# Interface substitutions in a minibinder designed against a bacterial chitosanase

The starting design was a helical minibinder of 72 residues, set against a bacterial chitosanase, an enzyme that cleaves chitosan. Nothing was measured in the laboratory: all structures were modelled, and every effect was judged by computation.

Target sequence: MNDIEKKAAQAVVNIFETGAVLGDYGKVTLLPGDTGHLTYGRAQTTLASGNLFLLIRRYVNAAGAAFGRHLEPYLQRLSDMDVSLDFDATLKALLEAAGNDPVMQEEQDRFFDDAYWAPAARAAEALGLTDPLAIAVVYDSHIHGSWRFIKNRTLERHGHPSETSTRSWIKHYVSERRDWLASHRNRLLQKTVYRMDTFLALMDADNWALDLPFTARGVRIDRDALEVAVPVRVTAEDAGLRTLKLTDPPMSGADVRALEEALIEAGYAINVDGIFDASLERIVRERQKELGLGVDGMVGPITRSALGL

Starting binder sequence: MFTEEDLERFKESLERLSELPSDASEDFKDLLEDFEEGSSDPDFSEEILGAFKDKFFRAARGFPPELFEGIF

Structure prediction before any mutation:
């Protein structure tokens, strides 16, 4: 399986998980009652598993990590699985910002490959499954769950791939998994039958190689969508995160409104008009002083992270 | 670095949950079988253990948190 075929297989599952071809490296999730607690990134690693700590430790130690110095103070608490981190707005902001850093994206991809892709590829190889589409099915089941249960059911009902064909066998596997999902007592799992329908549609189109372009759930997957042609260095301005400051005429827009809303959340009285005026600059200075930051009245990368922007 | 005790504790947790009534236990039975196979792999690591724990937490979202009290 070549690199583009691997990226295509992963893109299908990324669309299932996030709706996006490349996934969401900055996604911070905290569900009420979730025993995993603070959850982050493409693989949605958790505080409680210890993997959030391991990921952030790798990032802090990586050369060129844009937010490494800012995340380093959190390492001990992450290692201790300190659940008070669930509510740390500064940590959340730093994690979200780091998702735009190519260094973080590379660390998340390496972890994801080791923890999810490699086991799925070995399981597919053990069954003689070599078609990229077949491997994508096995990989999806390793992410979504119950690979072994449905595999064993398919072996019992339809035999081993070596006794028939690998394509016939994996099509039986997808059909068995679809029926299992469709009749599952958890209604949320019933809603996921679209994952199997997507694979069946690709098989009906005879796209076993995952030849580009193709569509998964109405999302086009092509070489441009999969290609990271040149690493783009992440800056506040390159990611649409311009430094917000007092100018003439005043800066305005959705990012200024987001700043105003964050300051309201911090307890300041602000009229949300999306205009960076002199009164907003004074409030930014006051908030920077409260947080122990450099007091310049400008919302650059450091202040943006501290404000959850 | 993880310990043998960490592995045994997580395995015991999966075993207890896999013995719940069949309606609740299927996802945990599957995870237990995957964990038993994966944990004997010479490439098994702290990150892989964490990945099994993350799969467990995802599966657990459909259940009352009280069910998991004393299991970790």
């Amino acid at each position: 399986m070549n690199d583009i075929e691997k990226k295509a297989a992963q893109a299908v599952v990324n669309i299932f998980e996030t709706g996006a071809v490349l996934g969401d490296y900055g996604k911070v999730t905290l569900l009420p009652g979730d025993t995993g607690h603070l959850t982050y990134g493409r693989a949605q690693t958790t505080l409680a598993s210890g993997n959030l700590f391991l990921l952030i430790r790798r990032y802090v130690n990586a050369a060129g990590a844009a937010f490494g110095r800012h995340l380093e103070p959190y390492l001990q608490r992450l290692s201790d699985m300190d659940v008070s981190l669930d509510f740390d707005a500064t940590l959340k902001a730093l994690l979200e910002a780091a998702g735009n850093d190519p260094v973080m994206q590379e660390e998340q991809d390496r972890f994801f490959d080791d923890a999810y892709w490699a086991p799925a590829a070995r399981a597919a190889e053990a069954l003689g499954l070599t078609d990229p589409l077949a491997i994508a099915v096995v990989y999806d089941s390793h992410i979504h769950g119950s690979w072994r249960f449905i595999k064993n059911r398919t072996l019992e009902r339809h035999g081993h791939p070596s006794e028939t064909s690998t394509r016939s066998w994996i099509k039986h596997y997808v059909s068995e998994r679809r029926d299992w999902l469709a009749s599952h007592r958890n209604r949320l799992l019933q809603k996921t039958v679209y994952r199997m329908d997507t694979f069946l549609a690709l098989m009906d189109a005879d796209n076993w190689a995952l030849d580009l372009p193709f569509t998964a759930r109405g999302v086009r997957i092509d070489r441009d969508a999969l290609e990271v042609a040149v690493p783009v260095r992440v800056t506040a301005e390159d990611a649409g995160l311009r430094t917000l400051k007092l100018t003439d005429p005043p800066m305005s827009g959705a990012d200024v409104r987001a700043l105003e809303e964050a300051l309201i959340e911090a307890g300041y009285a602000i009229n949300v008009d999306g205009i960076f005026d002199a009164s907003l600059e004074r409030i930014v200075r006051e908030r920077q002083k409260e947080l122990g930051l450099g007091v310049d009245g400008m919302v650059g990368p450091i202040t943006r992270s501290a404000l959850g922007l | 670095m993880f310990t043998e005790e960490d592995l045994e504790r997580f395995k015991e947790s999966l075993e207890r949950l896999s013995e719940l009534p069949s309606d609740a236990s299927e996802d945990f039975k599957d995870l237990l079988e995957d964990f038993e196979e994966g944990s004997s792999d010479p490439d098994f690591s702290e990150e892989i253990l964490g990945a099994f724990k993350d799969k467990f937490f995802r599966a657990a979202r459909g259940f009352p948190p009280e069910l998991f009290e004393g299991i970790f």

The binder's acidic helix 2 lay against target Ser146, Arg148 and Phe149. Helix 3 ran from target Arg58 and Ala115 to the loops around target Thr46 and Thr35. Each mutant was built on, and compared with, the best design so far, called the reference. Substitutions always refer to the binder.

## E47R, R61Y and P65L

In helix 3, binder Glu47 formed a salt bridge with target Arg58, and binder Arg61 formed one with target Asp34. Binder Pro65, in a loop, grazed target Gly33. According to the prediction, the mutant bound far worse than the starting design. It could not be placed reliably, so its contacts were unknown. Removing these charge pairs and setting arginine opposite arginine may have contributed.

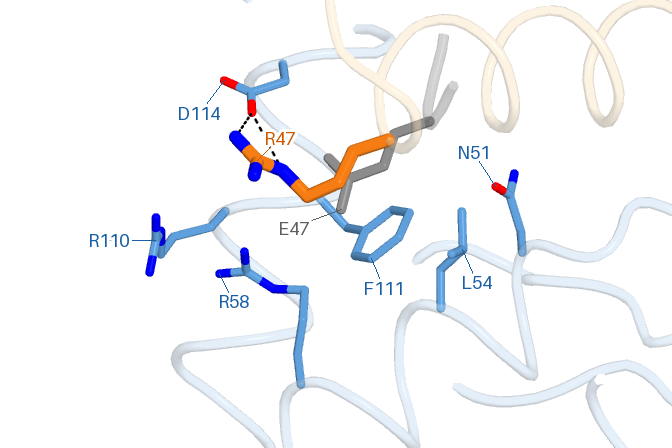
E47R near target Asn51, Arg58, Phe111 and Asp114, with the old side chain in gray, the new one in orange and target residues in blue. The close-ups each come from a single predicted structure, whose polar contacts are dashed; the discussion ignores those that don't recur across predictions.

## E15K, D27L and E33D

Binder Glu15, in helix 1, had no lasting target contact. In helix 2, Asp27 brushed target Ser146, Trp180 and His184, and Glu33 rested on target Arg148. The mutant's affinity was estimated to be higher than that of the reference, which it replaced. Lys15 stayed clear of the target, Leu27 grazed target Leu189, and Asp33 only skimmed target Arg148. These faint contacts did not explain the gain.

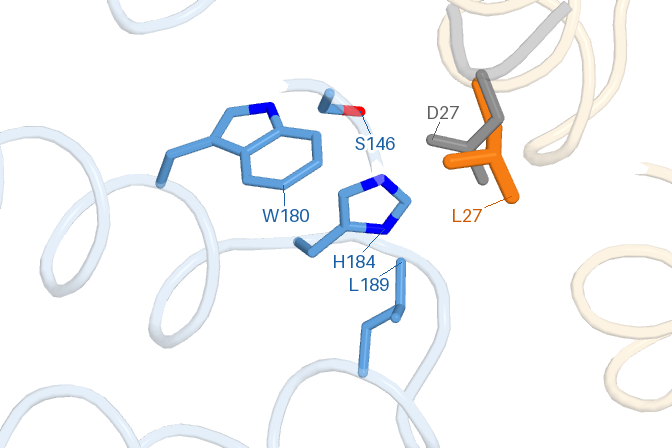
D27L near target Ser146, Trp180, His184 and Leu189.

## D34E, E47D and F68K

Binder Asp34, in helix 2, lightly touched target Arg148, Glu47 paired with target Arg58, and Phe68, in a loop, grazed target Thr35. Together the substitutions were predicted to weaken binding. Glu34 leaned on target Arg148, Asp47 kept the glutamate's contacts, and Lys68 brushed target Gly33. Binder Lys55 lost a hydrogen bond to the backbone of target His142, a possible cost that could not be traced to one substitution.

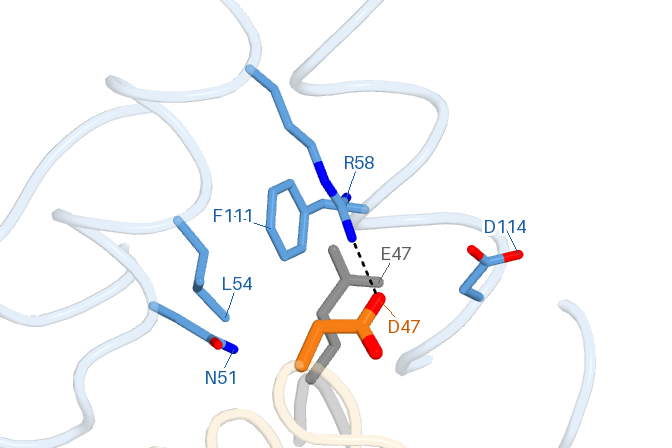
E47D near target Asn51, Arg58, Phe111 and Asp114.

## I48E

Binder Ile48, in helix 3, lay against target Ala115. Under I48E, predicted affinity went up, and the mutant became the reference. Glu48 kept that contact, reached target Pro119 and formed a salt bridge with target Arg122. The glutamate probably suited the site because its methylene groups could pack while its carboxylate met a positive charge.

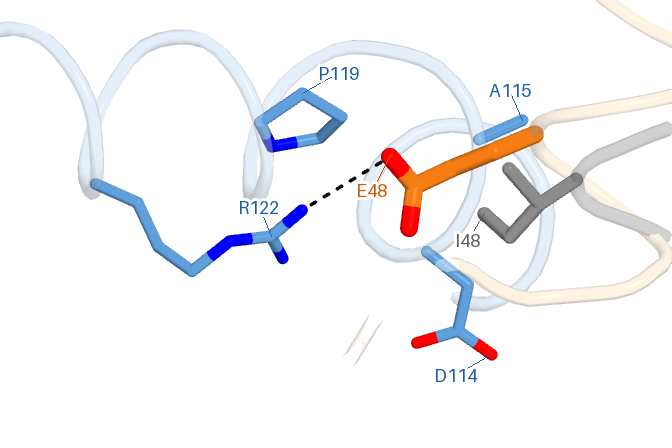
I48E near target Ala115, Pro119 and Arg122.

## S45H, A51W and R58K

Binder Ser45, in a loop, grazed target Asp114. In helix 3, Ala51 sat against target Ala115 and Tyr116, and Arg58 brushed target Glu17. The mutant's modelled grip loosened sharply. His45 had no lasting contact, Lys58 formed a salt bridge with target Glu17, and Trp51 traded target Tyr116 for Asp114. The binder shifted, and its Asp34 lost the hydrogen bonds it had been making to the backbone of target Ser146 and Trp147. Tryptophan may have been too bulky, although it was not tested alone.

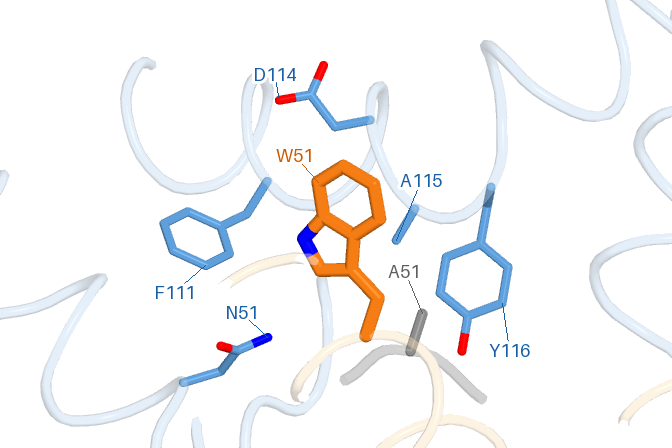
A51W near target Asp114, Ala115 and Tyr116.

## E36Q, E47M and G50S

Binder Glu36, in helix 2, skimmed target Arg148. Glu47 paired with target Arg58, and Gly50, in helix 3, grazed target Ser49 and Asn51. As a result of these substitutions, much predicted affinity was lost. Gln36 left the target, Met47 lay on target Phe111, Asp114 and Ala115 without the salt bridge, and Ser50 hydrogen-bonded to target Asn51. Binder Asp33 and Glu37 lost contacts with target Arg148 and Trp147, respectively, suggesting that helix 2 was less firmly seated.

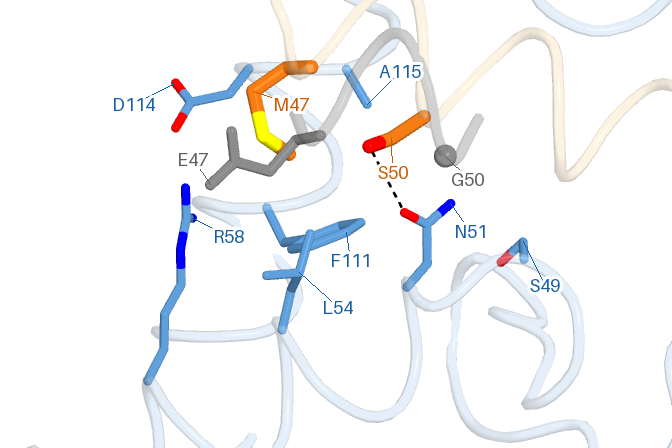
E47M and G50S near target Ser49, Asn51, Arg58, Phe111 and Ala115.

## A51L

Binder Ala51 presented its methyl group to target Ala115 and Tyr116. According to the prediction, the A51L mutant bound worse than the reference. Like tryptophan, leucine exchanged target Tyr116 for Asp114. The binder again shifted, breaking the bonds from its Asp34 to the backbone of target Ser146 and Trp147. This single substitution suggested that the site had little room for a larger side chain.

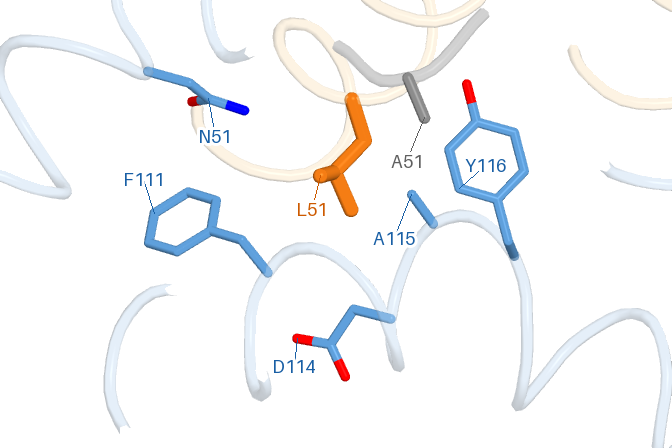
A51L near target Asp114, Ala115 and Tyr116.

## D43I, E48T and K55M

Binder Asp43, in a loop, rested on target Arg122, with which Glu48 formed its salt bridge. Lys55, in helix 3, lay on target Tyr116 and bonded to the backbone of target His142. The mutant's affinity was estimated to be far below that of the reference. Ile43 still touched target Arg122, but Thr48 only grazed target Asp114, and Met55 only brushed target His142, Ile143 and Gly145. Losing both the salt bridge and the hydrogen bond probably contributed.

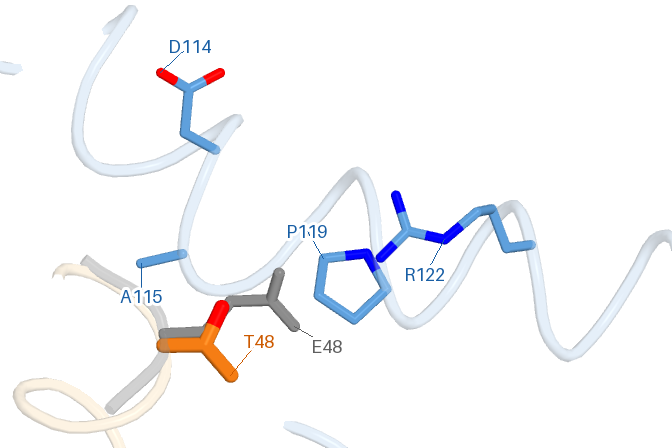
E48T near target Asp114, Ala115, Pro119 and Arg122.

## D33E, E48S and G50S

Binder Asp33 rested on target Arg148, Glu48 paired with target Arg122, and Gly50 grazed target Ser49 and Asn51. The combination was predicted to weaken binding greatly. Glu33 only skimmed target Arg148, and Ser48 made no lasting contact. Ser50 bonded to the backbone of target Ser49 and pressed on Asn51. Like threonine, a short, neutral serine at position 48 could not replace the salt bridge, which may account for part of the loss.

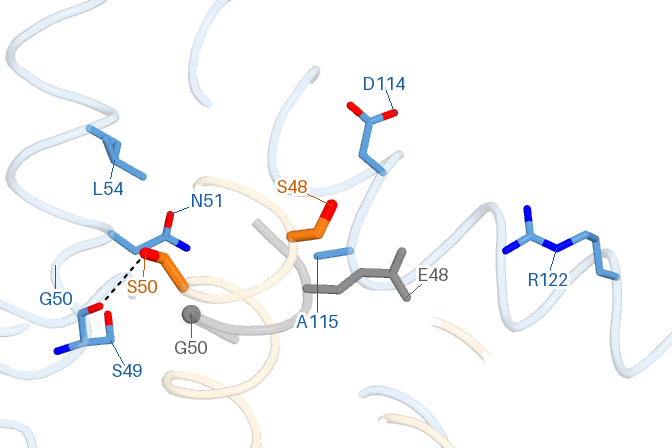
G50S and E48S near target Ser49, Asn51, Ala115 and Arg122.

## A51H, K55T and F57K

Along helix 3, binder Ala51 and Lys55 both touched target Tyr116, while Phe57 covered target Thr35, Gly36, Ala48 and Ser49. Under these substitutions, predicted affinity went down steeply. His51 and Thr55 hydrogen-bonded to target Asn51 and Tyr116, respectively, but Lys57 retained only target Gly36. The binder shifted, as with every larger residue tried at position 51. Crowding there and loss of the aromatic ring were both plausible causes.

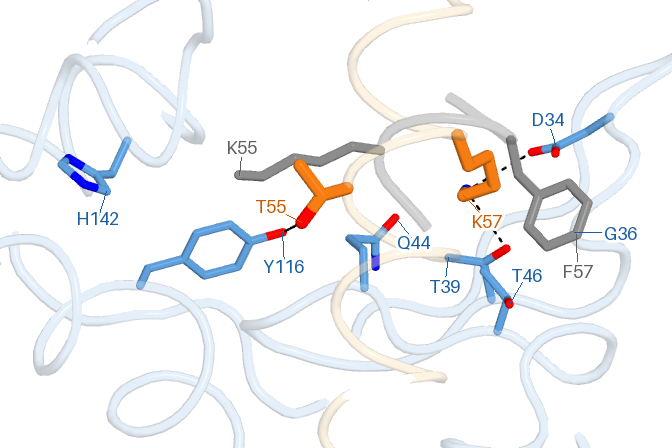
F57K and K55T near target Gly36, Thr46, Tyr116 and His142.

## E36H

Binder Glu36 made only glancing contact with target Arg148. With E36H, the modelled grip loosened greatly. His36 had no lasting contact, and, as in the glutamine mutant, binder Asp33 and Glu37 lost contacts with target Arg148 and Trp147. The negative charge may have helped hold helix 2 near the arginine, though so light a contact did not explain the size of the effect.

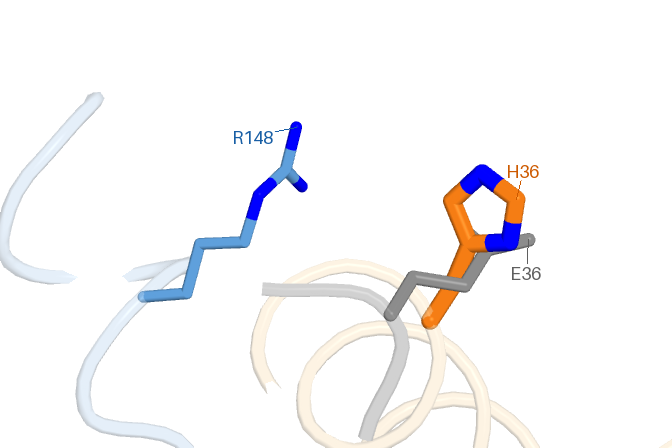
E36H near target Arg148.

## S13A, D30L and D43P

Binder Ser13, in helix 1, had no lasting target contact. Asp30, in helix 2, hydrogen-bonded to target Ser146, and Asp43 rested on target Arg122. With these substitutions, a large amount of predicted affinity was lost. Ala13 stayed clear, Leu30 settled on target Phe149 and Trp180, and Pro43 left the target. Binder Asp41 also lost a salt bridge with target Arg122, suggesting a disturbed loop.

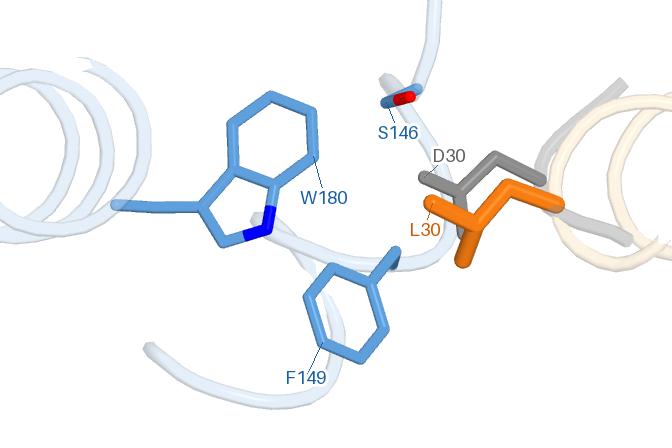
D30L near target Ser146, Phe149 and Trp180.

## K11R, D30L and E47I

Binder Lys11, in helix 1, had no lasting target contact, and Asp30 bonded to target Ser146. Glu47 paired with target Arg58 but also lay near the like charge of target Asp114. According to the prediction, the mutant bound better than the reference, and it was carried forward. Arg11 stayed clear, Leu30 lay on target Phe149 and Trp180, and Ile47 lay on target Phe111, Asp114 and Ala115. Nonpolar packing may have helped, but no substitution was isolated, and both Leu30 and the similarly nonpolar Met47 had appeared in mutants predicted to bind far worse.

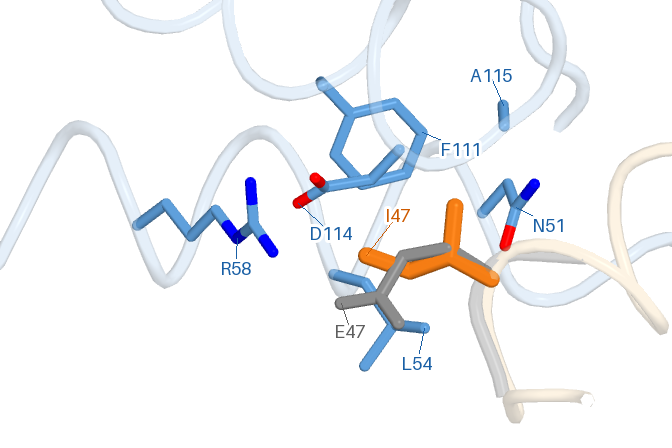
E47I near target Arg58, Phe111, Asp114 and Ala115.

## D43P

Binder Asp43 rested on target Arg122 from the loop preceding helix 3. The D43P mutant's affinity was estimated to be far lower than that of the reference. Pro43 made no lasting contact, and binder Asp41 again lost its salt bridge with target Arg122. Proline removes the charge and restricts the backbone, either of which may have displaced the loop. It could therefore have accounted for the predicted loss with S13A, D30L and D43P.

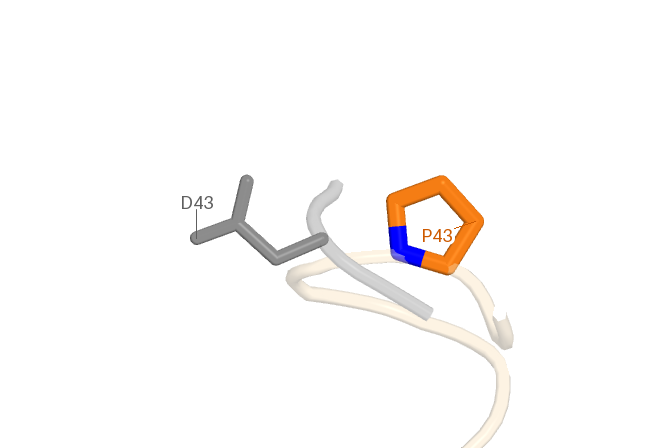
D43P, with the old binder overlaid on the new pose and no target residue near enough to draw.

## G62N

Binder Gly62, in helix 3, had no lasting target contact. G62N was predicted to leave binding about the same, and the reference was kept. Asn62 also stayed off the target, which probably explained the tolerance.

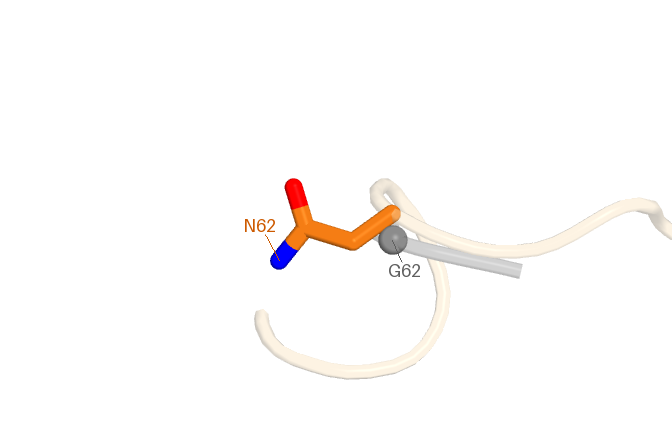
G62N, with no target residue near enough to draw.

## The best design and what the predictions favored

The best design carried K11R, E15K, D27L, D30L, E33D, E47I and I48E. It was predicted to bind far better than the starting design, with a confidently modelled interface.

Final binder sequence: MFTEEDLERFRESLKRLSELPSDASELFKLLLDDFEEGSSDPDFSEIELGAFKDKFFRAARGFPPELFEGIF

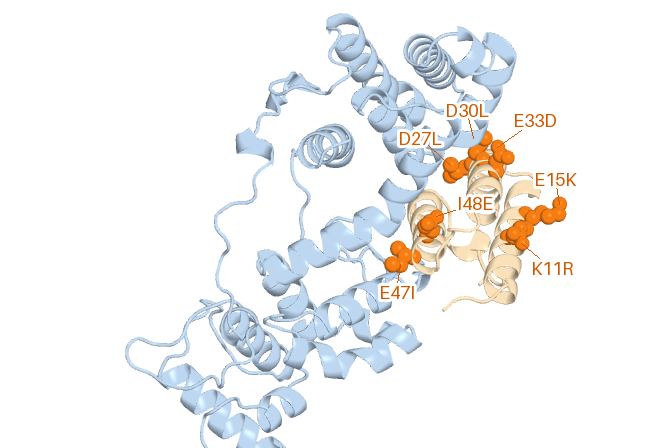
The final complex, with the target in pale blue, the binder in pale orange and side chains that differ from the start as orange spheres.

The predictions favored acidic side chains facing the target's arginines: binder Asp33, Glu36 and Glu37 near target Arg148, and binder Asp41, Asp43 and Glu48 near target Arg122. Binder Asp34 anchored helix 2 to the target backbone from Ser146 to Arg148. Nonpolar contacts came from binder Leu30 on target Phe149 and Trp180, Ile47 on target Phe111 and Ala115, and Phe57 between target Thr35 and Ser49. Binder Asp54 and Lys55 supplied hydrogen bonds, and binder Arg58 and Arg61 paired with target Glu17 and Asp34, respectively.

Single substitutions gave the firmest guidance. The predictions favored glutamate at binder position 48 and a small residue at 51, and they argued against histidine at 36, proline at 43 and added bulk against target Ala115 and Tyr116.